The target is a DUF4440 domain-containing protein from Kurthia, with this sequence: MMQIYDLEMRLQDYVYDEFDQMMDEDFIEFGTIGTQYTKQDQLNAIGKESPPTERFFRVEDYEERFVDESVILVTYKTTNILTKQQALRSSIWRKKEKDWKLFFHQGTLIK

The binder is a nanobody that starts as: DVQLQASGGGSVQAGGSLRLSCVASQNIVEFLEMGWYRQVPGSQRERVALIDNGGTGYAGSVEGRFTISRDNAKNSIYLQMNNLKPEDSAVYYCRAGDSFGYWGQGTQVTVSS

This is the structural model for those sequences.
């Protein structure tokens, strides 16, 4: 059973309020070029009034693995629809009270 | 703290050309996916053209008419838009991607019949 698939896919919409609600306050991302981003960095980049964005990745090989009852590791492969660039992706979601929060994300380019 | 500045929009008659520019505040253009999106009011932002280390890609509606390029020395990307049509009218946004993305302010392109 894939419990957080819809949440992970909605990140591609780049909607400020959704990101603010889904991201853990301690969220960290390691970018594909060795950069590090915080939750505030991502919210600043999206912008409060930005409209939803057309999704630009195709997702394959999506898997969820429970690390424990409240922590899920997500892995998948993305293909950029226009450039065809591929990446492996991982996310860690953790449960706080009744909600799953995105705690960590990393993308690694496939050569 | 990445900031993107888009410019070059304006009004032009159908069949004309415009060139958009987007300058990043840091030396990152050569490493990231960069691109142009556009939005007509009431619609979501649609992909127009992307450039990354693997090459370029275009939406079918603009292929053959638009060309994305980058100049790493100027930390910039460009969109050359030729043979413009009224349906190309939109606010154009540049984006730099690294998992999630950074957006610039839009620049208006208006193509009249």
């Amino acid at each position: 059973m894939m419990q957080i698939y819809d949440l992970e896919m909605r990140l591609q919409d780049y909607v400020y309020d959704e990101f603010d609600q889904m991201m853990d306050e301690d969220f960290i991302e390691f970018g594909t070029i060795g950069t590090q981003y915080t939750k505030q960095d991502q919210l600043n980049a999206i912008g409060k009034e930005s409209p939803p964005t057309e999704r630009f990745f195709r997702v394959e090989d999506y898997e969820e693995r429970f690390v424990d009852e409240s922590v899920i590791l997500v892995t998948y492969k993305t293909t950029n629809i226009l450039t065809k660039q591929q990446a492996l992706r991982s996310s860690i979601w953790r449960k706080k009270e009744k909600d799953w929060k995105l705690f960590f994300h990393q993308g690694t380019l496939i050569k | 703290d990445v900031q993107l500045q888009a410019s070059g929009g304006g009004s032009v008659q159908a069949g004309g050309s415009l060139r958009l520019s987007c300058v990043a505040s840091q030396n990152i253009v050569e490493f990231l996916e960069m691109g142009w999106y556009r939005q007509v009011p009431g619609s979501q932002r649609e992909r127009v053209a992307l450039i990354d280390n693997g090459g370029t890609g275009y939406a079918g509606s603009v292929e053959g008419r638009f060309t994305i390029s980058r100049d790493n020395a100027k930390n910039s990307i460009y969109l050359q838009m030729n043979n413009l049509k009224p349906e190309d009218s939109a606010v154009y946004y540049c984006r730099a991607g690294d998992s999630f993305g950074y957006w610039g302010q839009g620049t208006q392109v208006t193509v009249s019949s």

The site is mostly loops, including target Thr32 and Ile33, Glu49 to Phe56, and Ile81 to Thr83. Target strands contribute Glu29, Tyr37, Asn80 and Gln85, and a helix supplies Gln42.

Every structure and every verdict on binding here comes from computation, not measurement. Each design mutates the incumbent, the best binder so far, and numbering runs sequentially along each chain instead of following an antibody scheme.

Is Glu33Gln with Asp52Ser a good or bad idea for predicted binding?

A bad idea: predicted binding drops. Binder Glu33 in CDR1 and Asp52 in CDR2 hydrogen-bond to target Asn80 and Thr83 respectively, whereas the mutant cannot be placed reliably. The acids may be better hydrogen-bond acceptors here, though the two effects cannot be separated.

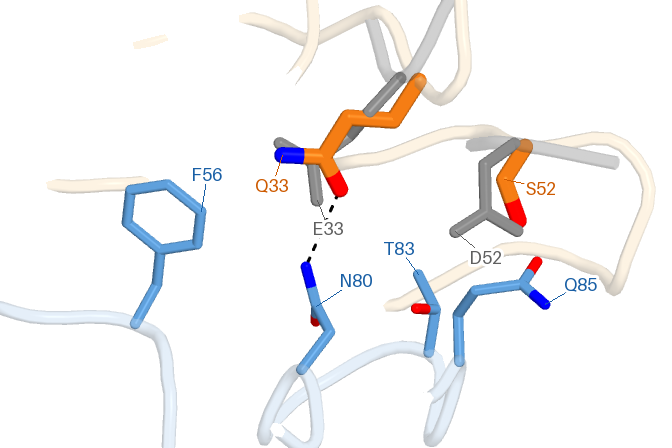
Glu33Gln and Asp52Ser near target Asn80 and Thr83, with old side chains gray, new ones orange and target residues blue. Here and below, any dashes link polar atoms that lie close in one sampled model; some don't hold up in repeat predictions, and the text doesn't count them.

How do Gly57Leu and Ala59Leu affect the computed favourability of binding?

It goes down. These small CDR2 residues only graze target Leu82, and the model finds no convincing arrangement with two leucines. There may be too little room for the added bulk.

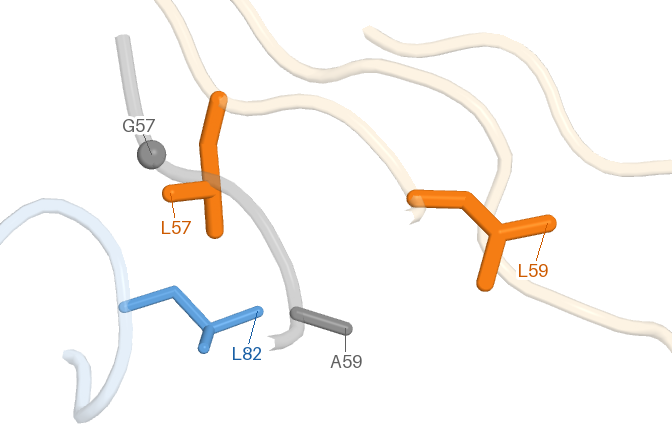
Gly57Leu and Ala59Leu beside target Leu82.

What would you expect Ser99Arg and Gly101Lys to do to binding strength?

Probably weaken it, the model says. Binder Ser99 in CDR3 hydrogen-bonds to target Glu29 and Arg89, while binder Gly101 makes little contact. The mutant has no dependable pose, perhaps because two long, positive side chains fit poorly near a target arginine.

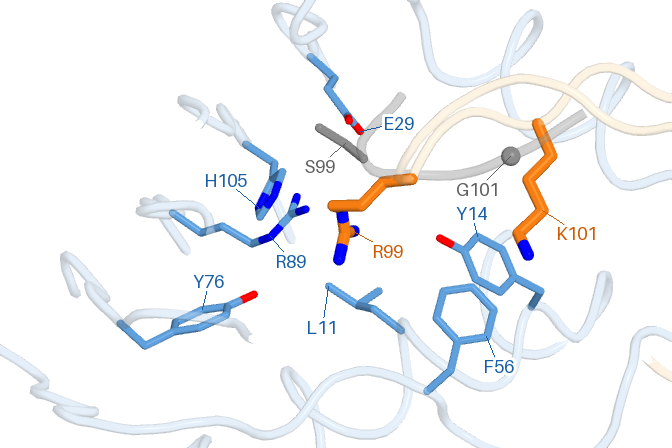
Ser99Arg and Gly101Lys near target Tyr14, Glu29 and Arg89.

True or false: Phe100Ser makes the nanobody a weaker predicted binder?

False: it is predicted to bind far more strongly and becomes the incumbent. This CDR3 phenylalanine lies against target Leu11, Phe19, Phe27, Glu29, Gln42 and His105. Serine instead hydrogen-bonds to target Gln42 through both side chain and backbone. Elsewhere, binder Leu50 gains contact with target Phe56, while binder Arg47 loses its salt bridge to target Glu54. Despite its extensive packing, the ring may keep the loop from seating comfortably.

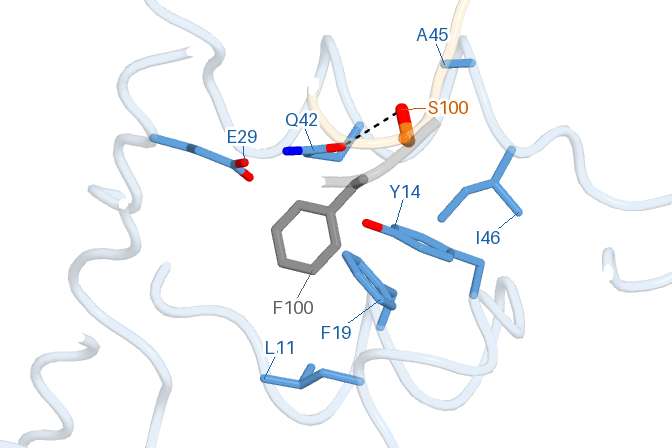
Phe100Ser among target Leu11, Phe19, Glu29 and Gln42.

Is Leu50Trp a good or bad idea for modelled binding?

A bad one: modelled binding drops sharply. The CDR2 leucine nestles against target Phe56, Leu82 and Thr83, and no trustworthy complex emerges with tryptophan. The patch is largely hydrophobic but probably too tight for a double ring.

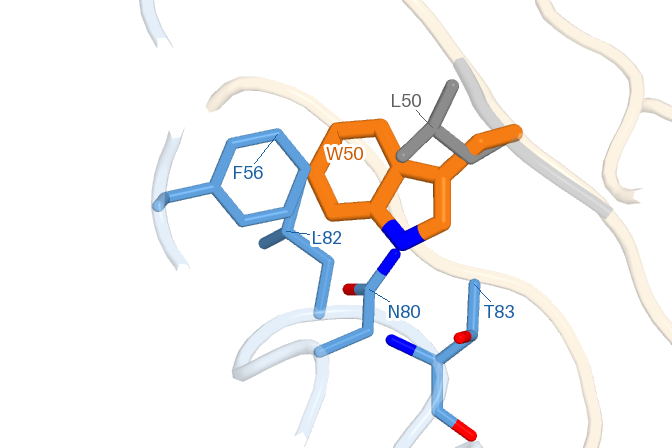
Leu50Trp laid onto the earlier design's pose, near target Phe56, Leu82 and Thr83.

How does Ser99Arg alone affect the predicted favourability of binding?

It goes far down. In the incumbent, serine hydrogen-bonds to target Glu29 and Gln42. Arginine forms a salt bridge with that glutamate and reaches target Leu11 and His105, but binder Leu32 and Asp98 lose packing against target Thr32. Accommodating the long side chain seems to cost more than the salt bridge returns.

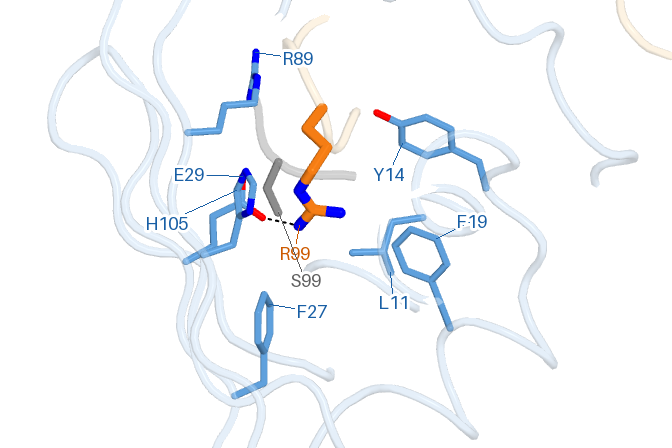
Ser99Arg near target Leu11, Glu29 and His105, with the old binder laid onto the new pose.

What is Gly54Ile expected to do to binding strength, if anything?

The prediction is a much weaker complex. The backbone of this CDR2 glycine hydrogen-bonds to target Gln85, and isoleucine leaves the binder's placement uncertain. A branched side chain may crowd the target or prevent the backbone shape that glycine allows.

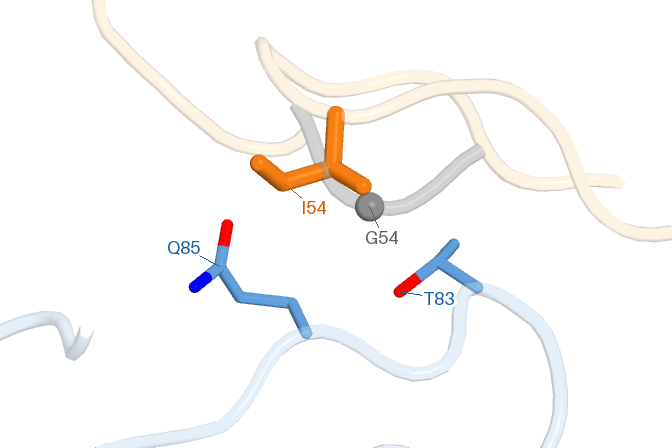
Gly54Ile beside target Thr83 and Gln85.

True or false: Leu32Ile with Thr56Phe weakens computed binding?

True, it is computed to be weaker. In CDR1, leucine touches target Thr32 and Ile33, while isoleucine keeps only the first. Binder position 56 only skims target Leu82 and Thr83 with either side chain. Binder Asp98 also loses a hydrogen bond to target Thr32, so a looser hold on that loop may be responsible.

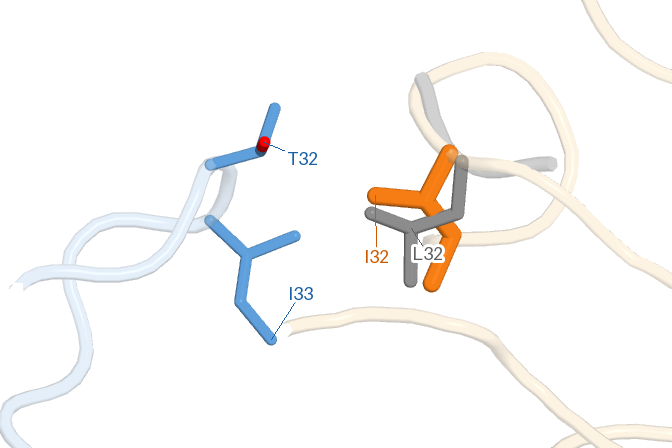
Leu32Ile beside target Thr32 and Ile33.

Are Phe31Trp and Thr56Phe a good or bad idea for predicted affinity?

A bad idea: predicted affinity falls steeply. Both positions stay at the fringe, with tryptophan adding only a brush against target Lys111. Binder Leu50 loses its contact with target Phe56, but these small changes hardly explain so large a fall.

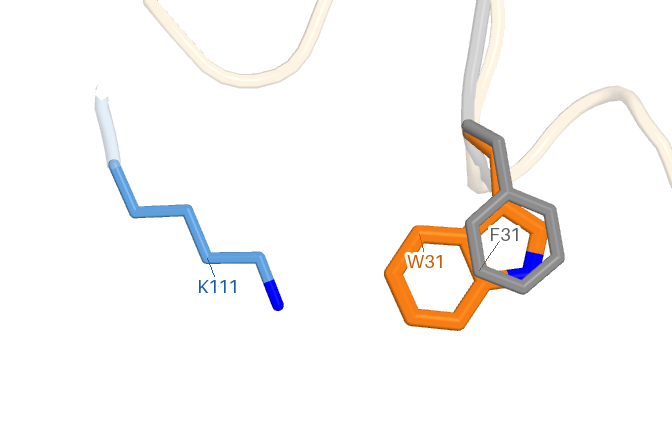
Phe31Trp near target Lys111.

How is the modelled favourability of binding affected by Tyr102Phe?

It goes down a long way. This CDR3 tyrosine both rests against target Tyr37 and hydrogen-bonds to it, and the mutant cannot be positioned with confidence. Phenylalanine keeps the ring and lacks only the hydroxyl, which suggests that the hydrogen bond matters.

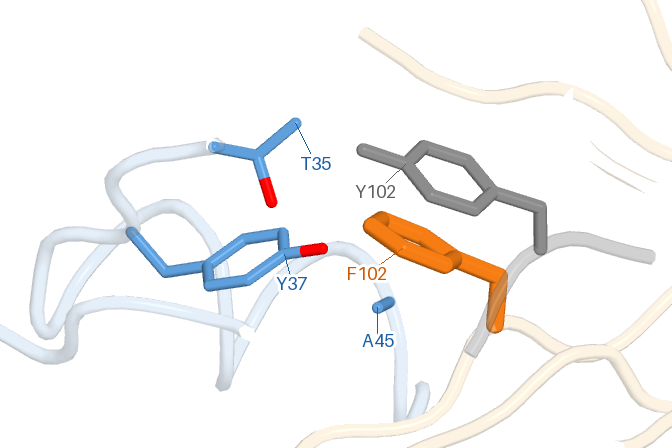
Tyr102Phe near target Thr35, Tyr37 and Ala45.

What would you expect Phe31Gln and Gly54Leu to do to binding?

Weaken it greatly, by the prediction. Binder Phe31 only grazes target Thr32 and Leu109, while binder Gly54 supplies the backbone bond to target Gln85. No reliable pose results, which again fits a need for glycine, although the glutamine may contribute.

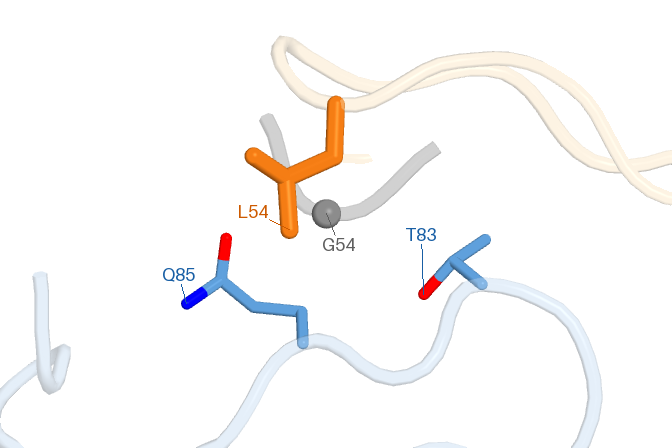
Gly54Leu beside target Thr83 and Gln85.

True or false: Leu50Phe with Tyr102Phe gives a weaker binder in the model?

True, it is modelled as far weaker. The pair enlarges the side chain facing target Phe56 and Leu82 and removes the hydroxyl facing target Tyr37, leaving no credible placement. Since Tyr102Phe is damaging alone, this says little about Leu50Phe.

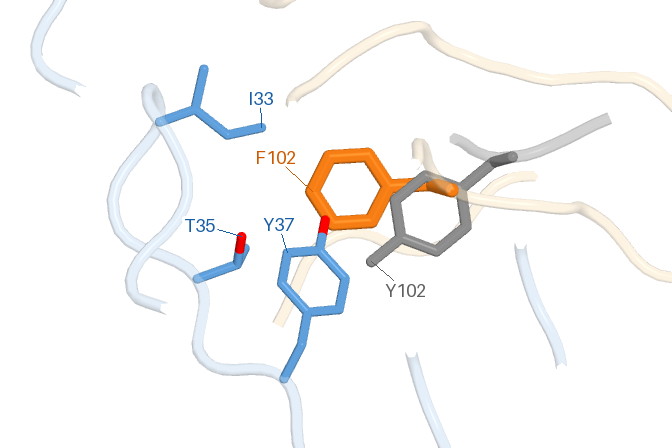
Tyr102Phe near target Ile33, Thr35 and Tyr37.

Is Leu32Ile with Leu50Ala a good or bad idea for computed binding?

A good idea: computed affinity rises, and both mutations join Phe100Ser in the incumbent. Isoleucine keeps leucine's contacts with target Thr32 and Ile33. Alanine retains target Leu82 but gives up target Phe56 and Thr83. In the framework, binder Tyr37 now meets target Phe56, and binder Arg47 regains its salt bridge to target Glu54, although hydrogen bonds to target Thr32 and Thr83 are lost. The smaller residue may let the framework settle closer, but neither mutation is tested alone.

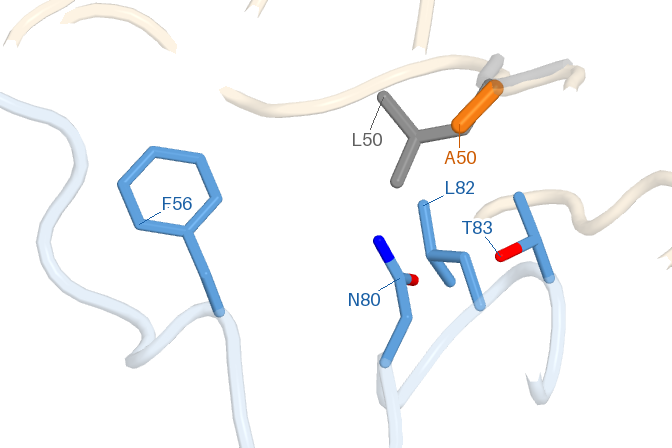
Leu50Ala near target Phe56, Leu82 and Thr83.

How do Gly54Tyr and Gly57Phe affect the predicted favourability of binding?

It goes down heavily. Binder Gly54 bonds through its backbone to target Gln85, and binder Gly57 lies just within reach of target Leu82. With two aromatic rings added, the model settles on no clear complex, plausibly because CDR2 is crowded.

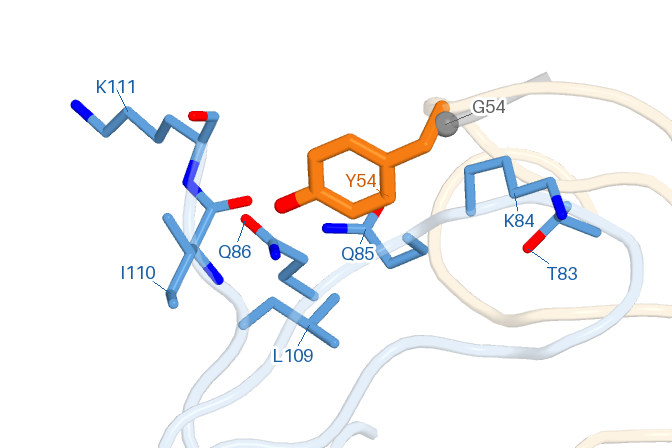
Gly54Tyr laid onto the earlier design's pose, near target Thr83, Gln85 and Leu109.

What should we expect Ile28Val to do to binding strength?

It is predicted to weaken it considerably. Either CDR1 residue touches target Ile33. However, binder Ile32 and Asp98 lose packing against target Thr32, and that aspartate trades a hydrogen bond to the backbone of target Ile33 for one to target Thr32. The missing methyl group may help support the neighbouring contacts.

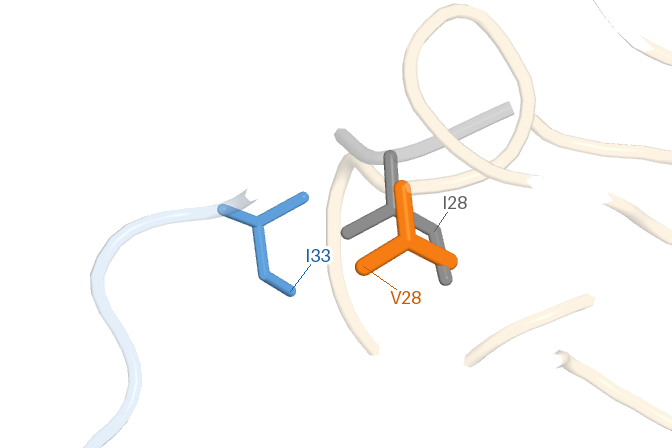
Ile28Val beside target Ile33.

True or false: Gly57Tyr with Ser99Phe lowers predicted affinity?

True, predicted affinity is much lower. Tyrosine leans on target Leu82, and phenylalanine reaches target Leu11, Phe57 and His105, but serine's hydrogen bonds to target Glu29 and Gln42 disappear. The binder shifts, bringing its Asp98 near target Glu29 and its Asp1 near target Asp41. Lost bonds and charge repulsion probably outweigh the new packing.

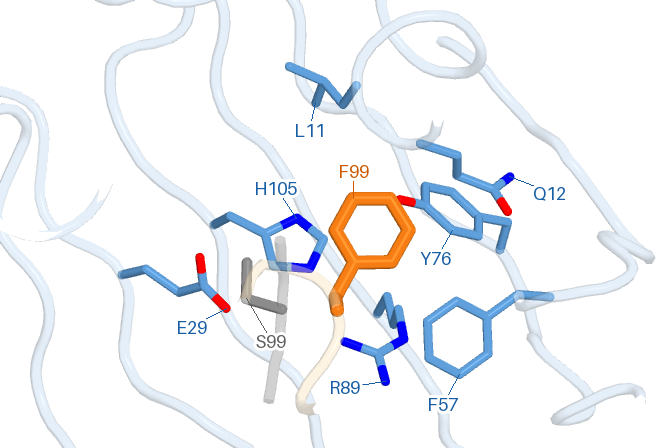
Ser99Phe near target Leu11, Phe57 and His105, with the old binder laid onto the new pose.

Are Ile51Val and Ser100Asn a good or bad idea for modelled binding?

A bad idea: modelled binding drops a great deal. Binder position 51 hardly meets target Thr83 either way. Asparagine still touches target Gln42 but lacks serine's hydrogen bond, and binder Asp98 loses its bond to the backbone of target Ile33. Polarity may be insufficient without the proper reach, though the valine could share the blame.

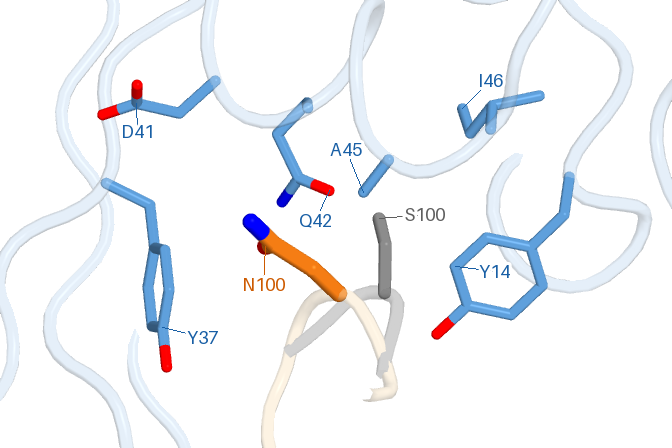
Ser100Asn near target Tyr14, Tyr37 and Gln42.

How is the computed favourability of binding affected by Ile28Val with Asp52His?

It goes down sharply. Binder Ile28 contacts target Ile33, while binder Asp52 hydrogen-bonds to target Thr83 and sits against target Gln85. The mutant's pose is too uncertain to read. Histidine may fit poorly, but Ile28Val already causes a large predicted loss alone.

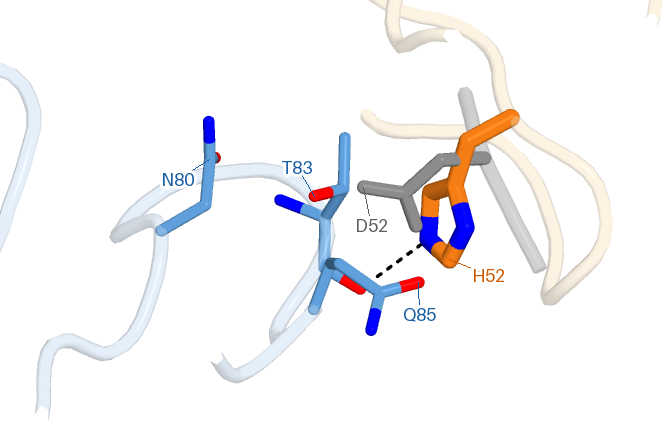
Asp52His near target Asn80, Thr83 and Gln85.

What would you expect Asp52His and Ser99Ile to do to binding strength?

Weaken it severely, according to the model. Histidine touches target Thr83 without aspartate's hydrogen bond. Isoleucine exchanges serine's bonds to target Glu29 and Gln42 for packing against target Leu11, Phe57 and Arg89. The binder moves, losing the salt bridge from its Arg45 to target Glu49 and the bond from its Gly54 to target Gln85. Extra packing again seems a poor substitute for polar contacts.

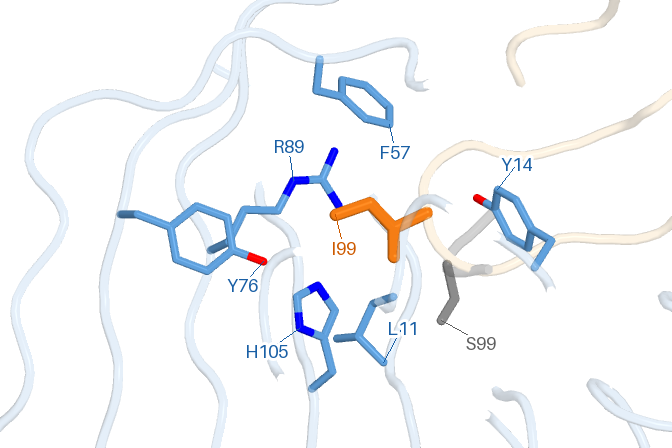
Ser99Ile near target Leu11, Phe57 and Arg89, with the old binder laid onto the new pose.

Which design is best overall?

It carries Leu32Ile, Leu50Ala and Phe100Ser and is predicted to bind far better than the start, with moderate confidence in its modelled interface. Its sequence is: DVQLQASGGGSVQAGGSLRLSCVASQNIVEFIEMGWYRQVPGSQRERVAAIDNGGTGYAGSVEGRFTISRDNAKNSIYLQMNNLKPEDSAVYYCRAGDSSGYWGQGTQVTVSS

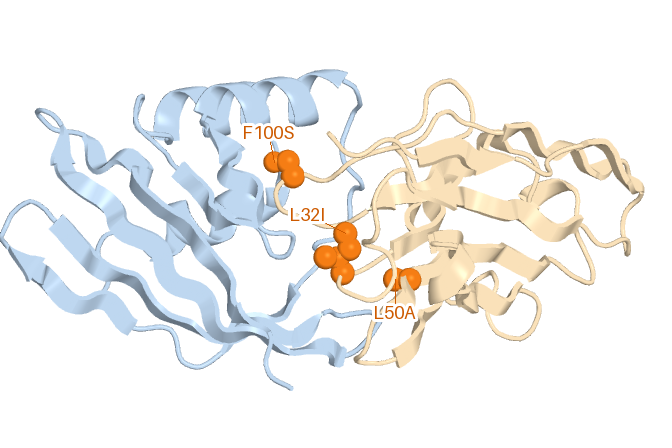
The whole final complex, with the target pale blue, the binder pale orange and the side chains from Leu32Ile, Leu50Ala and Phe100Ser as orange spheres.

What does this target want from a binder?

The predictions favor a CDR3 rich in hydrogen bonds. Binder Asp98 holds the backbone of target Thr32 and Ile33, small serines at binder positions 99 and 100 engage target Glu29 and Gln42 between them, and binder Tyr102 offers its hydroxyl to target Tyr37. In CDR1, isoleucines at 28 and 32 cover target Ile33, and binder Glu33 bonds to target Asn80.

They also favor a compact CDR2, with binder Ala50 against target Leu82, binder Asp52 bonded to target Thr83 and binder Gly54 bonded to target Gln85. In the framework, binder Arg45 and Arg47 pair with target Glu49 and Glu54, while binder Tyr37 meets target Phe56.

The predictions argue against bulk at binder positions 50, 54, 99 and 100, shortening Ile28, and removing the Tyr102 hydroxyl. Enlarging binder positions 56 and 57 or replacing the acids at 33 and 52 also looks unfavourable, though only paired mutations support this. At this site, a small residue that preserves the surrounding hydrogen bonds is generally predicted to beat a large one that touches more of the target.